# Mutating a minibinder against a Mut7-C RNAse domain protein

The surface our binder covers is a patch of helices and loops, with hydrophobic side chains lying among charged ones. It belongs to a Mut7-C RNAse domain-containing protein from Mesoaciditogaceae, and the binder is a three-helix miniprotein of 64 residues. All structures and binding outcomes here are predictions, with no affinity measurements behind them.

Target sequence: MKRFLCDNTIGKLMKKLRLLGFDAQPFDEYRNNNDRILLTRSREKWQKWPGESFLIVSNNWRDQLKEVERRYSLIQEMRPFTRCVECNTLLADVKAEEVRDRIPERVFLTVKDFKICPNCKRIYWHGTHVENIMKNFEGVFDIDKFREFTKNF

Starting binder: MTEEEQERRIEAFSDEIVRMKSEGAPIEDIEEAMFRHAVVMSEEGIDAALRSIRRKLAEQAAAQ

Predicted complex (target, then binder):
Amino acid sequence: MKRFLCDNTIGKLMKKLRLLGFDAQPFDEYRNNNDRILLTRSREKWQKWPGESFLIVSNNWRDQLKEVERRYSLIQEMRPFTRCVECNTLLADVKAEEVRDRIPERVFLTVKDFKICPNCKRIYWHGTHVENIMKNFEGVFDIDKFREFTKNF
Amino acid sequence: MTEEEQERRIEAFSDEIVRMKSEGAPIEDIEEAMFRHAVVMSEEGIDAALRSIRRKLAEQAAAQ
Repeated sequence: MKRFLCDNTIGKLMKKLRLLGFDAQPFDEYRNNNDRILLTRSREKWQKWPGESFLIVSNNWRDQLKEVERRYSLIQEMRPFTRCVECNTLLADVKAEEVRDRIPERVFLTVKDFKICPNCKRIYWHGTHVENIMKNFEGVFDIDKFREFTKNF
Repeated sequence: MTEEEQERRIEAFSDEIVRMKSEGAPIEDIEEAMFRHAVVMSEEGIDAALRSIRRKLAEQAAAQ
């Protein structure tokens, strides 16, 4: 799986990449990691980076994601909801009973699979991946099309 | 994105979903695969891919 460095010009893209399961770390000029791909809108950083780098042109996260995917073929490597958006840490499985007092009762009664960030303890649930995808990627596409399409699959 | 690139992406989307269905993949895995393609595709491209999937699945059913 590809690993990224993201500077402050694309912070929203970094969080979206984490939602898609990619290891995406903030660029730190004092801790160079040449085995990561630098994503930046800065021509200076792009030109000076000794490892792999990619100059992002668009100023919105969705077109930025399309640019990165076009270059690096991300679709097959995506593992949505496997990584903490805030910590960049892989999520761990957790039993619903262990987190019951931290989730809505409806979710406890209807969702089977829960995950937790071992670092920040944020809770994620995967029993309705399509719903979680829509919440985090609102405006990308019409969820009703997917549900209608898969209704008789 | 060029028309040729969009066509290639529509076919890649369509072929993966048809393959997963033929292999008996769980519906949740198919939905996730559909999302992975869709998040980097235009609405028009998504619509075209869905039409392509339906056509290919119908052709496979008729051949069986």

Each step mutates the incumbent, the best design so far, and is compared with it.

## E5D and E31D

Binder Glu5, in helix 1, forms a salt bridge with target Arg70, while Glu31, in helix 2, touches target Val130 and hydrogen-bonds to Thr150. What happens if both keep their charge but lose a methylene?

The predicted loss is large, and the variant cannot be placed reliably on the target. Aspartate may fall short of these partners, though either mutation could be responsible.

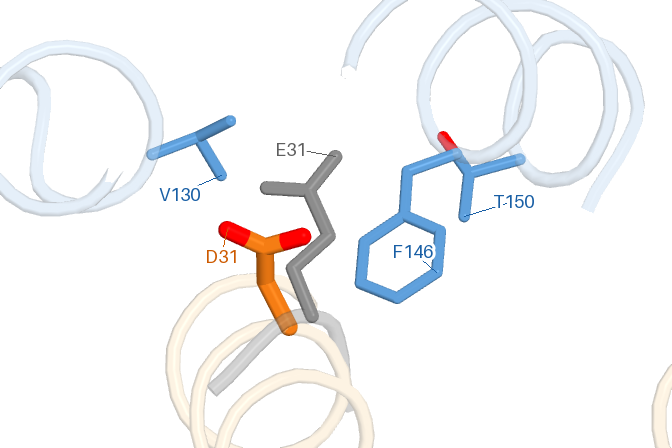
E31D is overlaid on the incumbent's pose near target Val130, Phe146 and Thr150, with the old side chain gray, the new one orange and target residues blue. Each close-up shows one of several predicted models, with close polar atoms joined by dashes; the discussion ignores those that don't recur across predictions.

## F35R and L50Y

Binder Phe35, in helix 2, nestles among target Leu20, Pro80, Ile133, Phe137 and Phe141. Leu50, in helix 3, leans on target Phe149. How do arginine and tyrosine fare in their places?

The predicted effect is strongly negative, with no dependable binding pose. Burying a charge in a hydrophobic pocket is costly, which makes F35R the likelier cause.

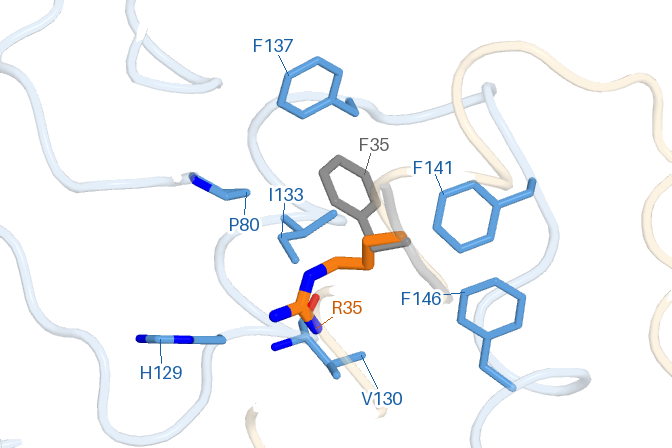
F35R is overlaid on the incumbent's pose among target Pro80, Ile133, Phe137 and Phe141.

## R9H and H37M

Binder Arg9, in helix 1, pairs with target Glu69, and His37, in helix 2, rests against target Ile75. Can histidine and methionine take over?

We get a large predicted loss and an uncertain complex. Histidine is shorter than arginine and mostly neutral, so the salt bridge probably suffers, but H37M may also contribute.

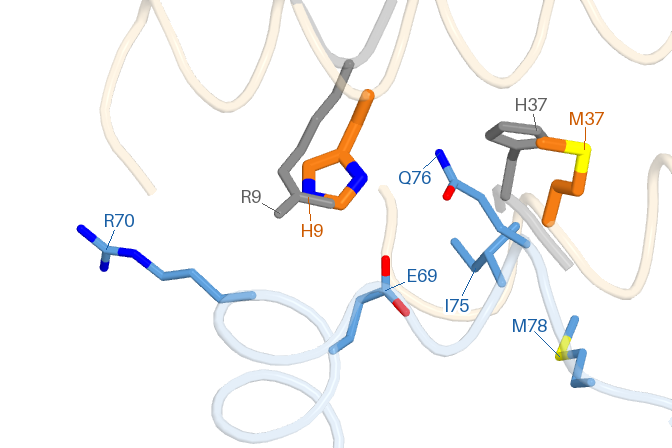
R9H and H37M are shown with target Glu69, Arg70 and Ile75.

## E31S and M34L

Binder Glu31 reaches target Val130 and Thr150, and Met34, a turn along helix 2, lies against target Phe146, Phe149 and Thr150. What do serine and leucine do here?

Predicted binding takes a heavy loss, and no pose is trustworthy. Leucine preserves the hydrophobic character, whereas serine gives up much of glutamate's reach, a plausible but unisolated cause.

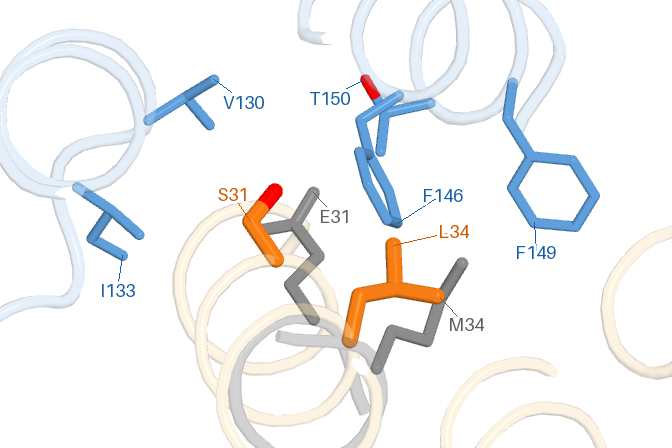
M34L and E31S appear beside target Val130, Phe146, Phe149 and Thr150.

## E16L and R36K

Binder Glu16, in helix 1, hydrogen-bonds to target Gln76. Arg36, in helix 2, bonds to the backbone of target Ile75 and touches Met78 and Pro80. Are leucine and lysine a good trade?

The predicted effect is negative. Leu16 has no lasting target contact. Lys36 still touches Met78 and Pro80, but bonds to the Met78 backbone and sits near the target's positive Arg79, while binder Glu32 leaves Pro80. Losing the bond to Gln76 may be part of the cost.

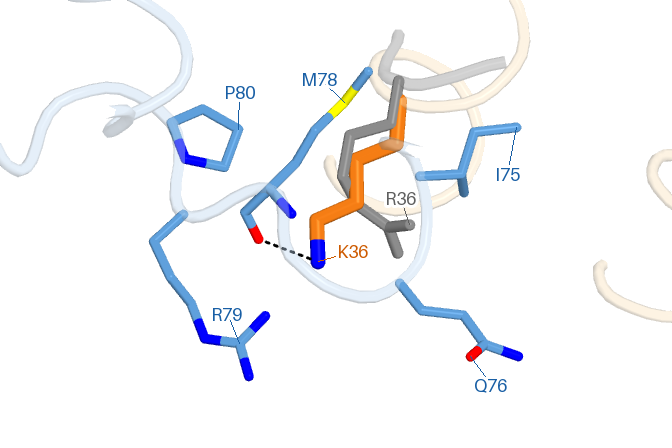
R36K is shown against target Ile75, Met78, Arg79 and Pro80.

## M34I and H37W

Binder Met34 meets target Phe146, Phe149 and Thr150, and His37 meets target Ile75. How does helix 2 respond to a branched side chain and a larger ring?

The result is a large predicted loss, without a credible pose. Tryptophan may be too bulky beside Ile75, although the pairing leaves this unproven.

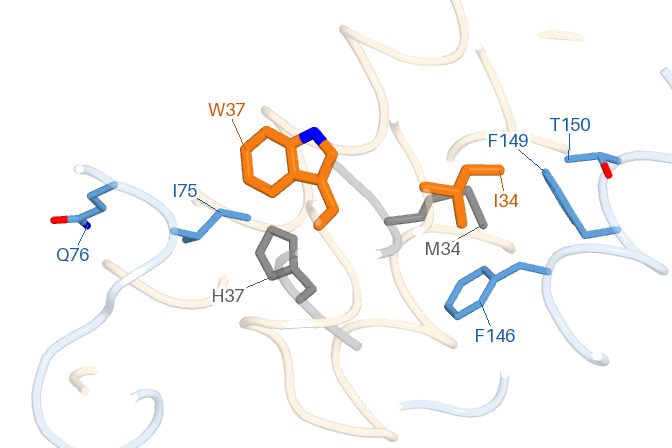
M34I and H37W are drawn with target Ile75, Phe146, Phe149 and Thr150.

## F35R and V40T

Binder Phe35 occupies the hydrophobic pocket, and Val40, at the end of helix 2, touches target Leu65, Glu69 and Ile75. What follows when both become polar?

The predicted effect is sharply negative, and the binder's placement is unresolved. F35R has now accompanied large losses with different partners, which strengthens the suspicion that this pocket disfavors charge.

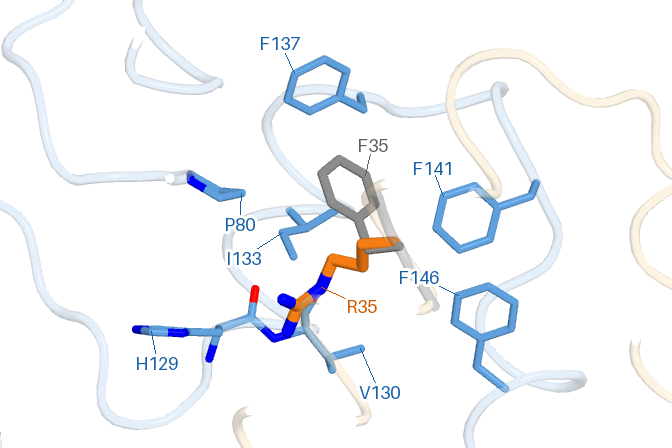
F35R is superimposed on the incumbent's pose near target Ile133, Phe137 and Phe141.

## E16R and E28Q

Binder Glu16 bonds to target Gln76, while Glu28, in helix 2, has no regular partner on the target. What if one charge is reversed and the other removed?

A large predicted loss follows, with no reliable complex. Both mutations make the binder more positive against an arginine-bearing surface, but the contacts do not establish a cause.

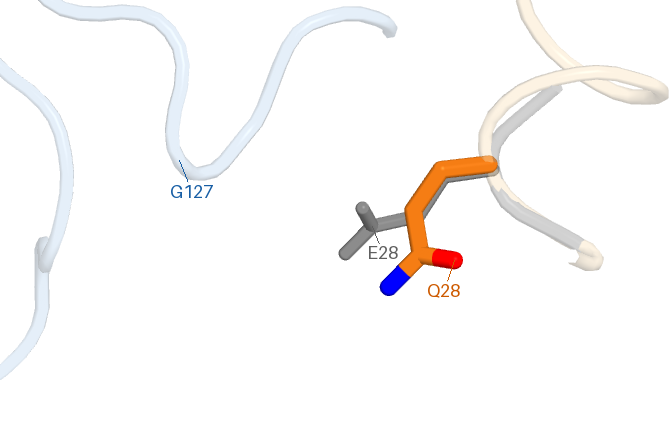
E28Q is overlaid on the incumbent's pose near target Gly127.

## R9P and K21R

In helix 1, binder Arg9 pairs with target Glu69, and Lys21 both touches target Phe153 and bonds to its backbone. What do proline and arginine change?

The predicted effect is strongly negative. Pro9 makes no sustained contact, Arg21 touches Phe153 without the hydrogen bond, and binder Glu5 loses its bridge to target Arg70. Proline lacks a backbone NH and may distort the helix, which would explain the loss of the neighboring bridge.

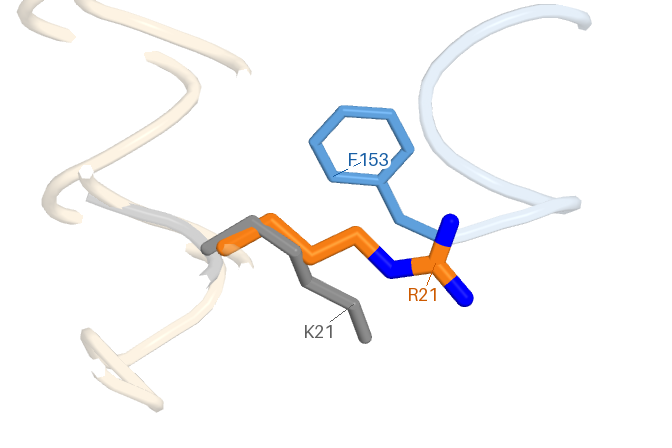
K21R is shown beside target Phe153.

## M1Y and M34I

Binder Met1, at the N-terminus, only grazes target Arg70, while Met34 lies against target Phe146, Phe149 and Thr150. Do tyrosine and isoleucine shift the balance?

The predicted effect is about neutral, so the incumbent stays. Tyr1 settles against Arg70, and Ile34 keeps both phenylalanines but not Thr150. Binder Glu31 and Ile46 pick up target Phe146 and Phe141 respectively, while binder Ile27 leaves Thr150 and Phe35 leaves Phe141. Isoleucine thus seems tolerable, pointing toward H37W in the earlier pair.

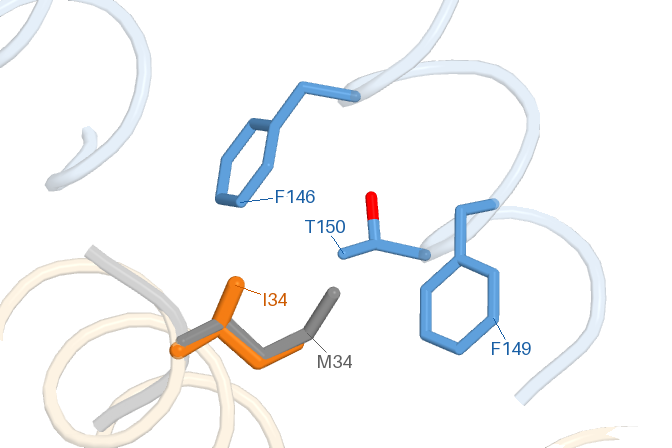
M34I is drawn against target Phe146, Phe149 and Thr150.

## K21R and L50A

Binder Lys21 holds target Phe153, and Leu50 covers target Phe149. How do a larger cation and a smaller hydrophobe fare?

The predicted loss is large, and no convincing pose emerges. Alanine probably leaves Phe149 poorly covered, though K21R has already featured in a large loss.

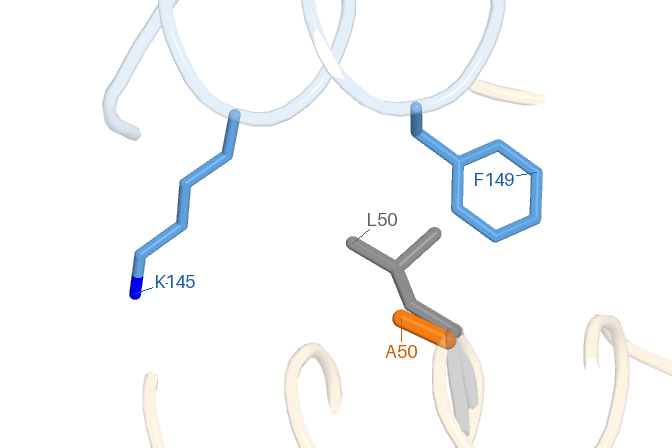
L50A is overlaid on the incumbent's pose near target Lys145 and Phe149.

## E5A and V39T

Binder Glu5 bridges to target Arg70, and Val39, in helix 2, sits among target Leu65, Met78 and Phe137. What comes of removing a carboxylate and adding a hydroxyl?

The predicted effect is heavily negative, leaving the pose in doubt. Alanine cannot form a salt bridge, and threonine, although shaped like valine, brings a polar group into greasy surroundings. Either could account for the loss.

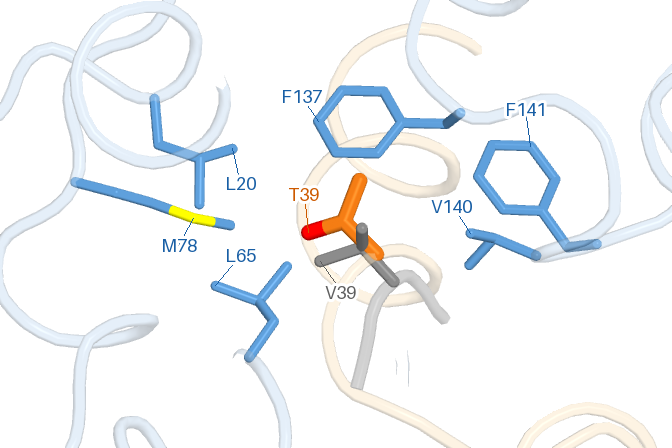
V39T is shown among target Leu65, Met78, Phe137 and Phe141.

## E32T and L50Y

Binder Glu32, in helix 2, touches target Pro80, and Leu50 touches target Phe149. What do threonine and tyrosine bring?

They bring a predicted gain, and this variant becomes the incumbent. Both keep their partners, while binder Glu31 gains target Phe146 and Ile27 loses Thr150. An aromatic ring may suit Phe149, or an uncharged residue may suit Pro80, but the contacts cannot decide. The result also points to F35R as the trouble in the earlier pair with L50Y.

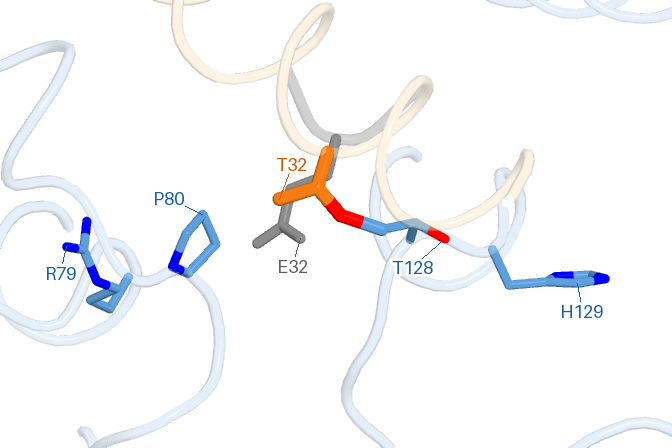
E32T is shown near target Arg79, Pro80, Thr128 and His129.

## E5P and R36K

In the incumbent, which now carries Thr32 and Tyr50, Glu5 pairs with target Arg70, and Arg36 engages target Ile75, Met78 and Pro80. How do proline and lysine compare?

This is a predicted loss. Pro5 has no stable contact, and binder Thr32 leaves Pro80. Lys36 bonds to the backbones of Ile75 and Met78 and touches both, along with Pro80, but lies near Arg79. The missing salt bridge may matter, as every replacement of Glu5 has accompanied a loss.

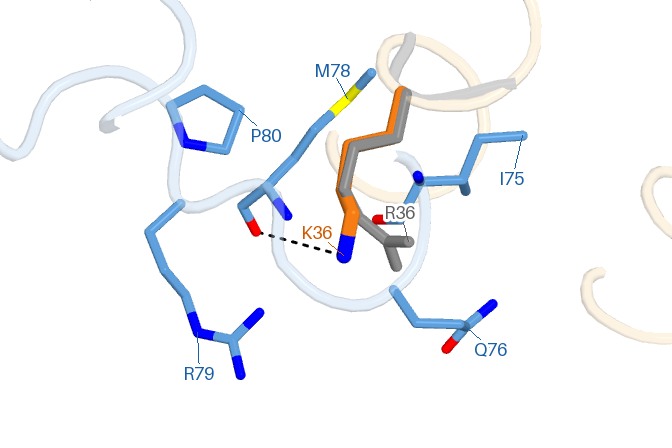
R36K appears beside target Ile75, Met78, Arg79 and Pro80.

## M34F and R54E

Binder Met34 contacts target Phe146, Phe149 and Thr150, and Arg54, in helix 3, lies along Phe149. What do an added ring and a reversed charge do?

Predicted binding is essentially unchanged, and the incumbent stays. Phe34 keeps Phe146 and reaches target Phe141, giving up Phe149 and Thr150. Glu54 still touches Phe149, suggesting that this contact depends more on the carbon chain than on its charge.

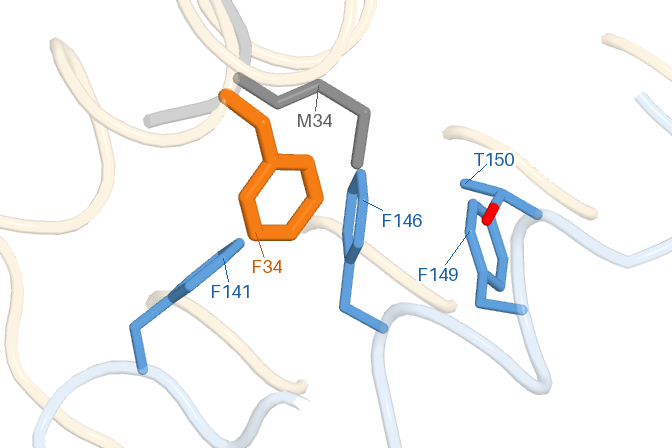
M34F is shown with target Phe141, Phe146, Phe149 and Thr150.

## E31K and E43N

In the incumbent, binder Glu31 touches target Phe146. Glu43, at the start of helix 3, originally bridged to target Lys145 but now sits near the like-charged Asp142. What happens when lysine and asparagine replace these acids?

The predicted effect is positive, and both mutations are carried forward. Lys31 stretches across target Val130, Phe146 and Thr150, and Asn43 hydrogen-bonds to target Arg62. Binder Phe35 adds target Val130 and Met134. Binder Arg36 trades its bond to the Ile75 backbone for a packing contact, and both it and Thr32 leave Pro80. Lysine's long chain and relief of repulsion from Asp142 could each help, but neither is tested alone.

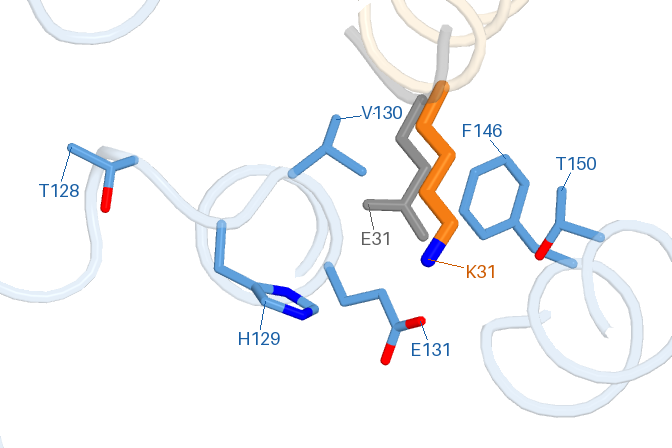
E31K is drawn with target Val130, Glu131, Phe146 and Thr150.

## What this target wants from a binder

The best design carries E31K, E32T, E43N and L50Y. It shows a large predicted gain over the start, and its modelled interface is confident.

Final binder: MTEEEQERRIEAFSDEIVRMKSEGAPIEDIKTAMFRHAVVMSNEGIDAAYRSIRRKLAEQAAAQ

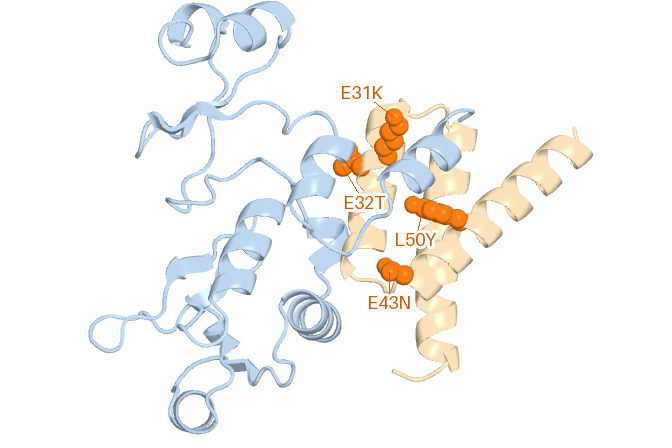
The final complex shows the target in pale blue and the binder in pale orange, with side chains that differ from the start as orange spheres.

Mutations always came in pairs, so preferences at single positions are inferences. The predictions favor a hydrophobic center on helix 2: Phe35 in the pocket around target Ile133, Phe137 and Phe141, with Val39 and Val40 nearby. Position 34 appears to accept methionine, isoleucine or phenylalanine. Position 31 favors a long side chain, and position 50 a large one against target Phe149.

Around this center, they favor keeping binder Glu5 and Arg9 opposite target Arg70 and Glu69, Glu16 by Gln76, Lys21 by Phe153, and Arg36 and His37 by Ile75. Neutral polar residues suit binder positions 32 and 43.

They argue against charge at binder position 35, threonine at 39 or 40, tryptophan at 37, short side chains at 31 or 50, and proline or other replacements that break the salt bridges of helix 1.